The target is Immunity protein 35, or possibly a single domain of it, and the binder is a nanobody.

Target sequence: MVTIQEARSLLEQYFVSHPPAISGELYIAPEWYEDASDFLPVWGAREFLVDGREAFARWDNRVIFIDKQTGEVHEGMRNLHVKKVNAMSQVAAPVN

Starting nanobody sequence: EVQLVESGGGLVQAGGSLRLSCVASGINSGIYAMAWYRQPPGNERDWVATIGLINSSYADSVKGRFTVSRDNAKNTLYLQMNSLEPEDTATYYCWDGFFNIWGQGTLVTVSS

Predicted structure:
Amino acid sequence: MVTIQEARSLLEQYFVSHPPAISGELYIAPEWYEDASDFLPVWGAREFLVDGREAFARWDNRVIFIDKQTGEVHEGMRNLHVKKVNAMSQVAAPVN
Amino acid sequence: EVQLVESGGGLVQAGGSLRLSCVASGINSGIYAMAWYRQPPGNERDWVATIGLINSSYADSVKGRFTVSRDNAKNTLYLQMNSLEPEDTATYYCWDGFFNIWGQGTLVTVSS
Repeated sequence: MVTIQEARSLLEQYFVSHPPAISGELYIAPEWYEDASDFLPVWGAREFLVDGREAFARWDNRVIFIDKQTGEVHEGMRNLHVKKVNAMSQVAAPVN
Repeated sequence: EVQLVESGGGLVQAGGSLRLSCVASGINSGIYAMAWYRQPPGNERDWVATIGLINSSYADSVKGRFTVSRDNAKNTLYLQMNSLEPEDTATYYCWDGFFNIWGQGTLVTVSS
């Protein structure tokens, strides 16, 4: 099983090879969502997520799932995974 | 199911105050940015305020009068509105920036 720390590293590598189309500085939050099969990272512009600057909000439906068994990073559209995403739980913050 | 429900709107005289609430159900919103928007009668929806993980931002028209805050334990977003003006009359909407969902709105009417 992939830990959230390992999943974070995999996501960082994924964004190096697949740069996200966002305005602002890429930020990957320490707390995410999850279900039995996948992590659902919280990511976007730091200016939006951290500082609340509306102009940097993402309005697309893109989400990223990270498979807990394989570590596979998979892009999806939230509107095609509504039931799954809405049933996910918050995963604990990383330990120091 | 995921829902946002606004409350606290009503009729208030100019110079008055109101506090709006937005309760999120079926989601854990405390790790994400959320916002308030408003739609004046017959007009487009305008941004009011956004609360991020650390800081908040405000539209120029409400700076110093409105404060956005949240209580993560209650999964509730607040908008404290002070020194209300007739131009603040609008339906106020809560928005979750991760799930990209909106509440149904709560009407605020500011009379002169």

The site on the target includes a helical stretch from F48 to V50 that leads into D51, G52 and E54, loops bearing Y33, V42 and W59, and a region from R78 to Q90. Numbering is sequential along each chain and follows no antibody scheme. Nothing here is measured: structures and outcomes alike are computed predictions. Every swap is in the binder, and each mutant is compared with the template, the best design up to that point.

With T50R and F99I, predicted binding drops sharply. In the template, CDR2's T50 lies against target G52, while CDR3's F99 rests on target Y33 and V85. The mutant cannot be placed reliably, so contacts do not explain the loss.

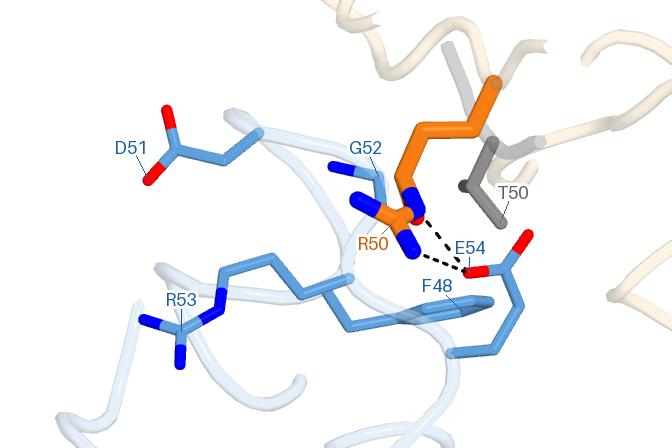
T50R beside target F48, G52 and E54, with the old side chain gray, the new one orange and target residues blue. Only one of the repeated predictions is pictured each time, with dashes for its possible hydrogen bonds; the text counts only contacts that most of the models share.

For G26N with T50Y, the computed verdict is a much weaker binder. Position 26 only grazes target N86 either way. The tyrosine adds contact with target F48, but framework Y37 leaves target W59, suggesting that a ring at 50 disturbs neighbouring packing.

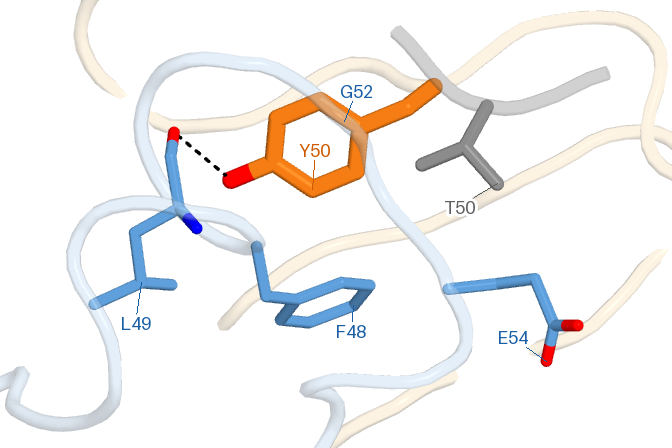
T50Y with target F48, L49, G52 and E54.

Against the template, the S29V, F98W and N100D mutant ranks lower for predicted binding. The tryptophan extends CDR3's reach to target P41 and W43, while V29 and D100 make no lasting contact. Binder Y37, W95 and W102 all lose target W59, which may outweigh the larger ring's gains.

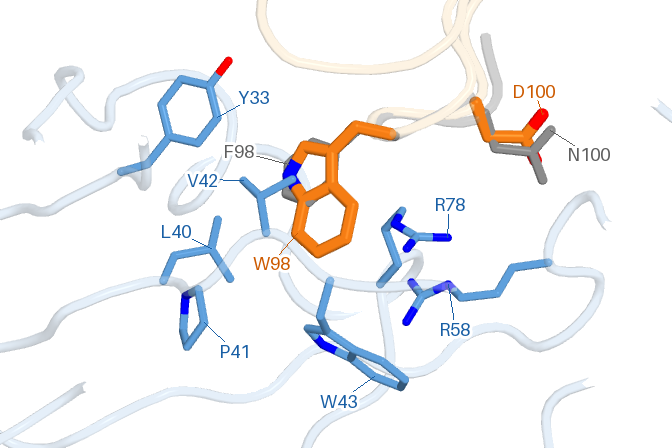
F98W and N100D with target Y33, P41, V42, W43 and R78.

The modelled interaction loses much of its strength with S29N and N55T. Position 29 hardly engages the target before or after. Threonine at 55 hydrogen-bonds to the backbone of target D51 but gives up asparagine's packing on that residue and its backbone bond with target V50, a plausible source of the loss.

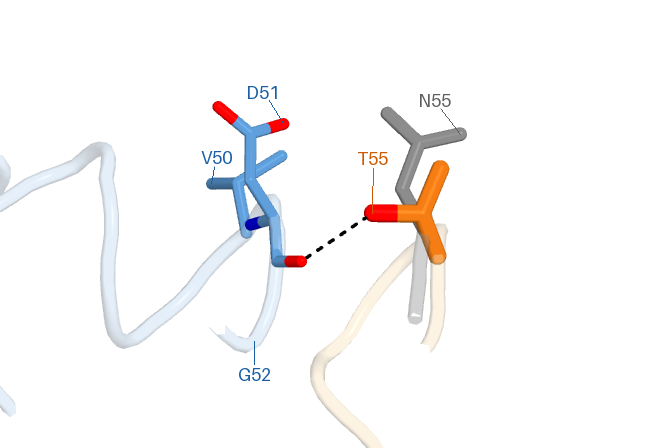
N55T with target V50, D51 and G52.

Given I51H, L53Y and W95V, expected binding falls steeply. The template's L53 forms backbone hydrogen bonds with target L49 and V50, and its W95 covers target F48, A57 and W59. Valine could hardly fill that space, but with no dependable pose the cause stays open.

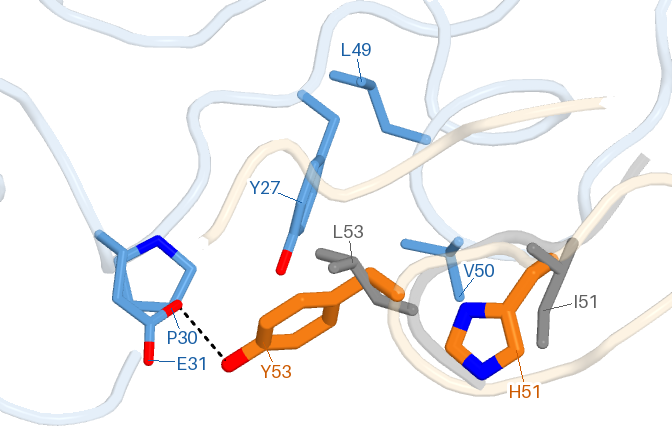
L53Y and I51H near target Y27, E31, L49 and V50.

Y32L, I54E and N55G yield a binder predicted to be improved. Leucine in CDR1 keeps target V42 and trades target L49 for Y33, as binder A33 takes up the L49 contact. Both CDR2 positions retain their backbone bonds with target V50, and binder T50 and Y37 gain contacts with target E54. The fit may be closer overall, though no one swap can be credited. This mutant becomes the template.

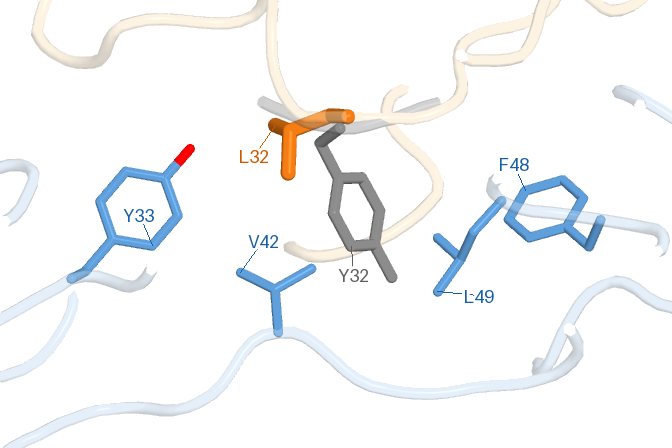
Y32L with target Y33, V42, F48 and L49.

Set against this template, A33V, F98I and F99R rank higher for predicted binding. Valine offers more nonpolar surface to the same target residues, F48 and L49. I98 keeps target Y33 and V42 with a smaller footprint, and R99 still lies on target Y33 and V85, presumably through its aliphatic stem. Binder V2 and G30 gain backbone hydrogen bonds to target N86 and Y33, respectively. Aromatic rings thus seem unnecessary at 98 and 99, and all three swaps are kept.

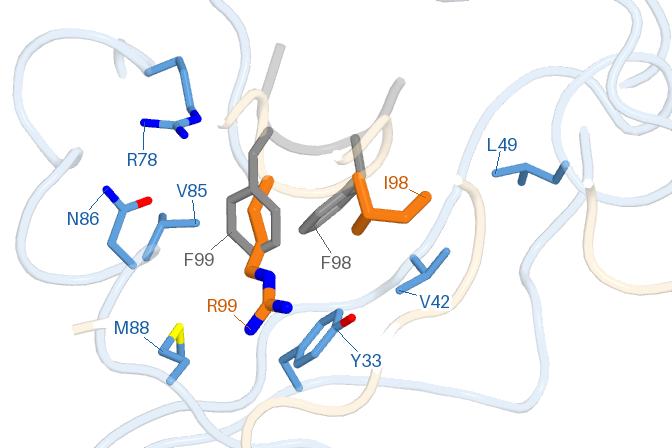
F98I and F99R with target Y33, V42, R78 and V85.

The computed interaction weakens with N28D, G30K and R99L. D28 loses target S89, the backbone bond from position 30 moves from target Y33 to Q90, and leucine at 99 no longer reaches target V85. Both CDR1 and CDR3 appear to loosen their hold.

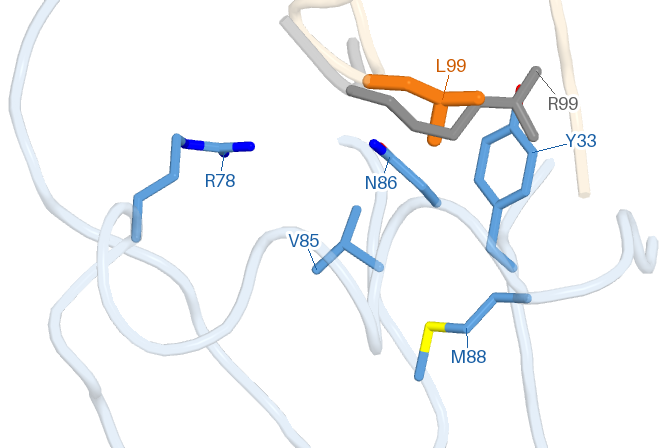
R99L with target Y33, R78 and V85.

Predicted binding drops heavily with L53V, E54Y and S57Y. All three alter the CDR2 segment that hydrogen-bonds to the target backbone from L49 to G52. A tyrosine may not fit where serine does, but the pose is too uncertain to tell.

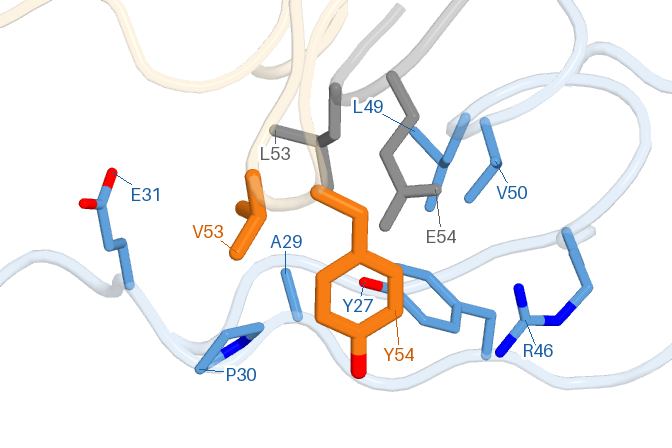
L53V and E54Y near target E31, R46, L49 and V50.

The computed verdict on G30F with I31T is an impaired binder. F30 keeps the backbone bond to target Y33 and adds packing on target Q90, and position 31 remains marginal. Binder L32, however, slips from target E31 and Y33 to L49, so CDR1 may depend on glycine's flexibility to sit well.

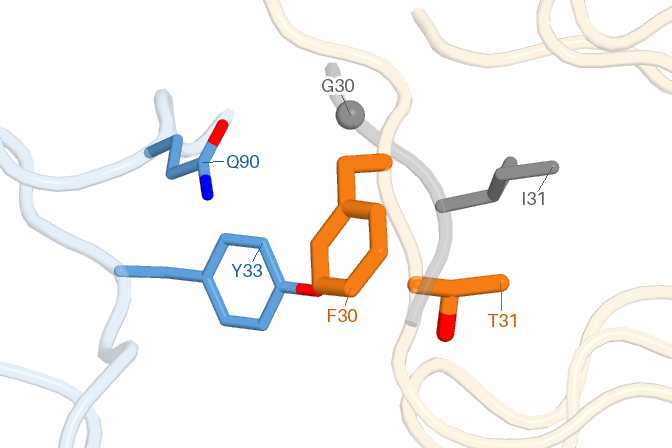
G30F and I31T with target Y33 and Q90.

Compared with the template, S29M, L53W and R99F rank far lower for predicted binding. M29 stays clear of the target, F99 covers the same residues as arginine, and W53 adds target Y27, A29 and V42. Yet binder V2 and G30 lose their backbone bonds, perhaps because the bulkier side chains alter how the nanobody sits.

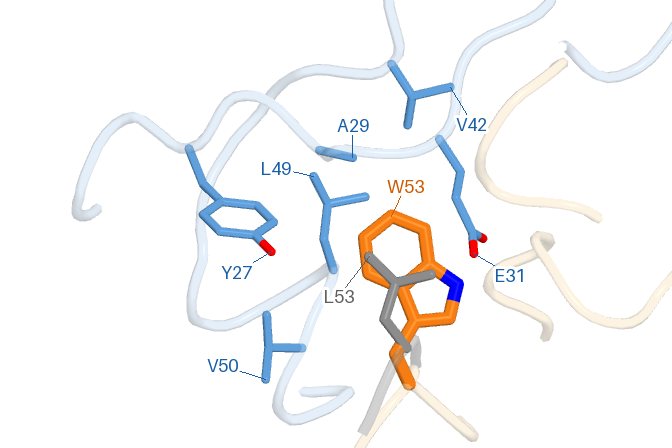
L53W with target Y27, A29, V42, L49 and V50.

With S57D and R99M, the modelled interaction loses strength. Methionine preserves the packing on target Y33 and V85 and adds a backbone bond to target R78. Aspartate, lacking serine's hydroxyl donor, forfeits the hydrogen bonds to the backbone of target D51 and G52 and brings negative charge near D51, making it the likelier culprit.

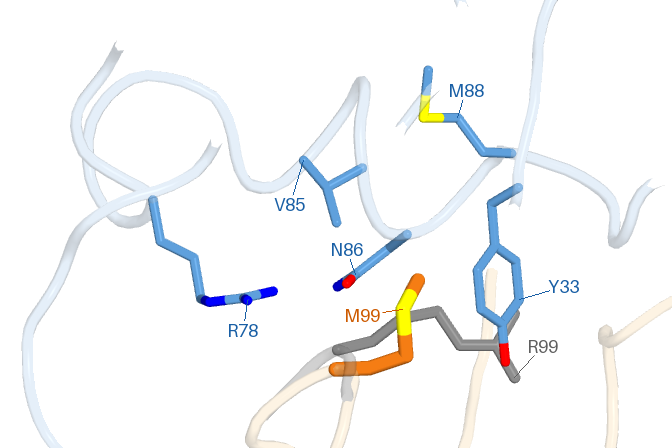
R99M with target Y33, R78 and V85.

Expected binding falls sharply given L32P, E54D and S57E, and the pose shifts. D54 keeps its hold on target V50, but proline only brushes target E31 and Y33, where leucine packed. E57 leans on target R53 without serine's hydrogen bonds. Two footholds are lost together, and either may matter.

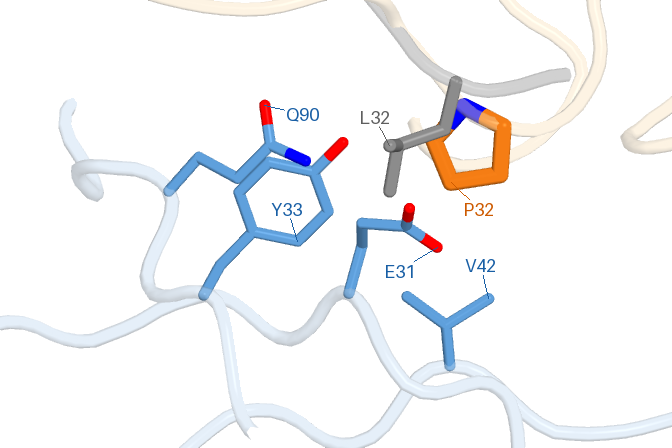
L32P with target E31, Y33, V42 and Q90.

For G55R with N100H, the prediction is a better binder. Arginine retains the backbone bond with target V50 and adds packing and a salt bridge with target D51, a natural match of charges. Where N100 made only glancing contact, histidine packs on target R78 and hydrogen-bonds to the backbone of target R58. Either swap could contribute, and both enter the template.

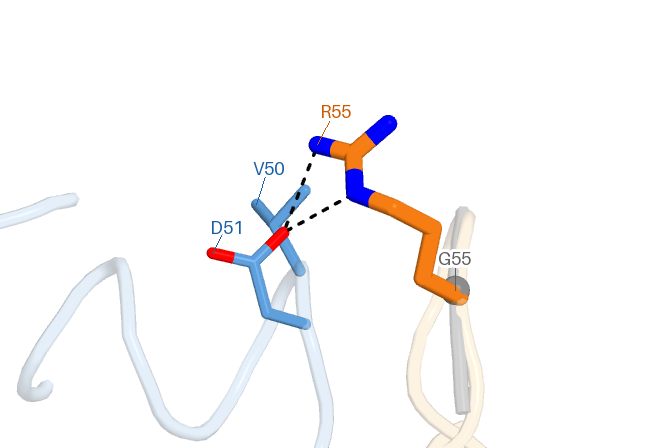
G55R with target V50 and D51.

Against the updated template, G30D, T50I and R99H rank lower for predicted binding. H99 keeps arginine's partners, while D30 bonds to target Q90 in place of Y33. I50 spreads onto target F48 and E54 as binder Y37 loses its packing on that glutamate, which hints at crowding. Binder H100 also loses its hydrogen bond.

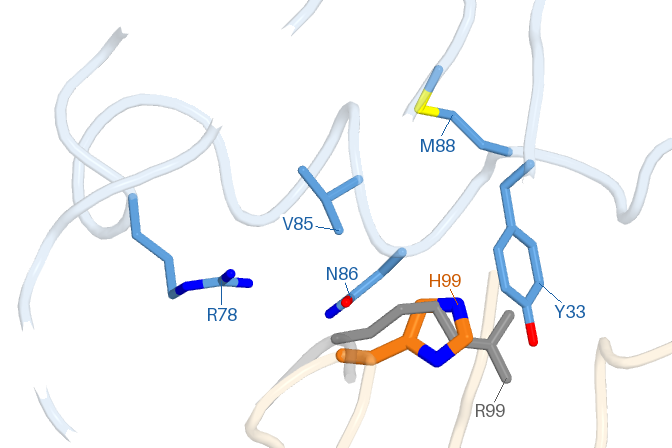
R99H with target Y33, R78 and V85.

The computed interaction is far weaker with N28S, T50Y and R99K. S28 drifts out of contact, while lysine gains hydrogen bonds to the backbone of target V85, N86 and M88. Y50 reaches target F48, E54 and A57, but binder Y37 loses its hydrogen bond to target E54. A ring at 50 again seems to displace useful contacts.

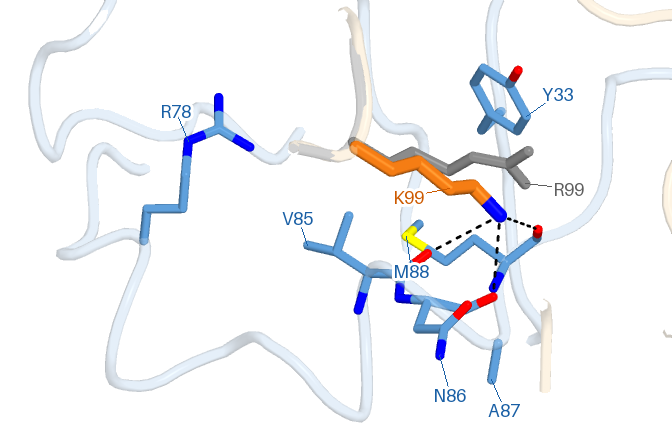
R99K with target Y33, V85, N86 and M88.

With G30F and L32T, predicted binding declines. F30 lies against target Y33, S89 and Q90 but lacks glycine's backbone bond. T32 hydrogen-bonds to target Y33 yet leaves target E31, as does binder L53. The new contacts apparently do not repay those given up.

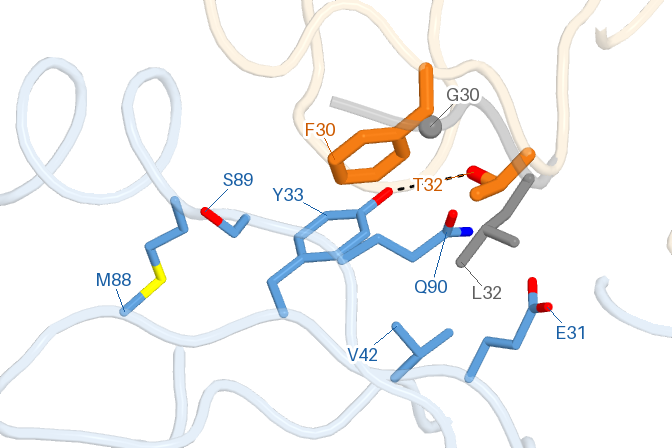
L32T and G30F with target E31, Y33, S89 and Q90.

G30K, R99F and H100N give a binder predicted to be impaired. Phenylalanine extends to target L40 and R78, but K30 trades the bond to target Y33 for one to Q90, and asparagine loses histidine's grip on target R58 and R78. This is consistent with a preference for G30 and H100, without separating them.

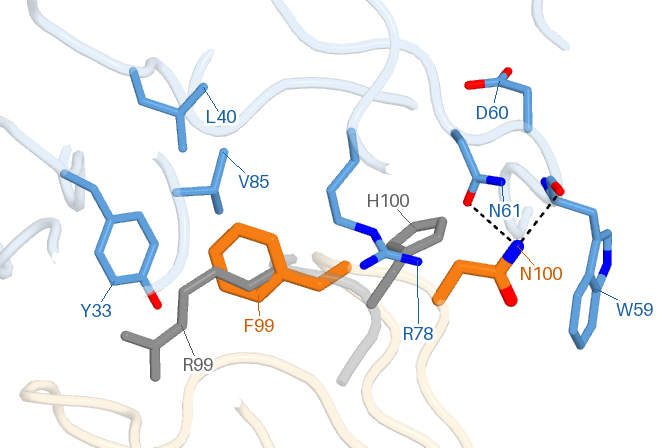
R99F and H100N with target Y33, L40, W59, R78 and V85.

Relative to the template, R55G, S56T and R99L rank lower for predicted binding. T56 gains a backbone bond with target D51, but glycine surrenders the salt bridge to it, and leucine again falls short of target V85. Both losses plausibly contribute.

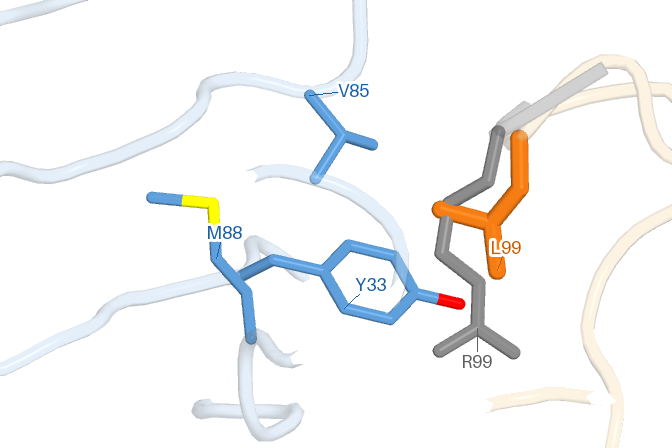
R99L with target Y33, V85 and M88.

The best design is therefore the template carrying Y32L, A33V, I54E, N55R, F98I, F99R and N100H. It is predicted to bind far better than the starting nanobody, and its interface is modelled with confidence.

Final sequence: EVQLVESGGGLVQAGGSLRLSCVASGINSGILVMAWYRQPPGNERDWVATIGLERSSYADSVKGRFTVSRDNAKNTLYLQMNSLEPEDTATYYCWDGIRHIWGQGTLVTVSS

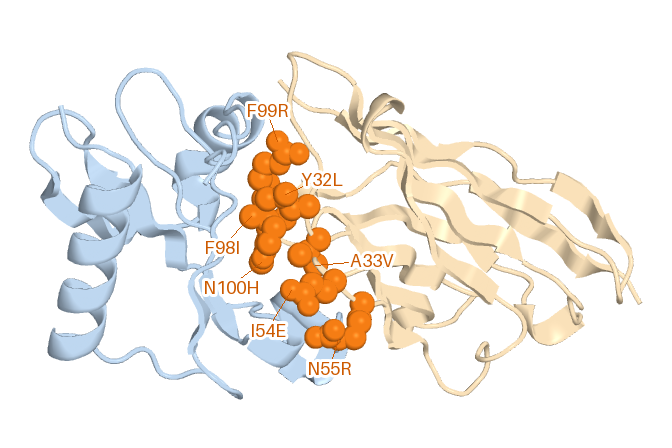
The final complex, with the target pale blue, the binder pale orange and side chains that differ from the start as orange spheres.

The predictions favor a CDR2 whose positions 53 to 55 bond to the backbone of target L49 and V50, with leucine at 53, arginine at 55 facing target D51, and small hydroxyl-bearing residues at 50 and 57. In CDR1 they favor glycine at 30 and aliphatic side chains at 32 and 33, lying against target E31, Y33, F48 and L49. In CDR3 they favor W95 on target F48 and W59, isoleucine at 98 on target Y33 and V42, arginine at 99 spanning target Y33 and V85, and histidine at 100 beside target R58 and R78. Framework Y37 and W102 complete the hold on target W59, with Y37 also bonding to target E54.

They disfavor larger residues at binder position 50, aromatic rings at 53, acidic or bulky residues at 57, and replacing G30. Because every mutant combines swaps, these preferences are inferences, but added contacts repeatedly fail to improve predicted binding when existing hydrogen bonds or packing are lost with them.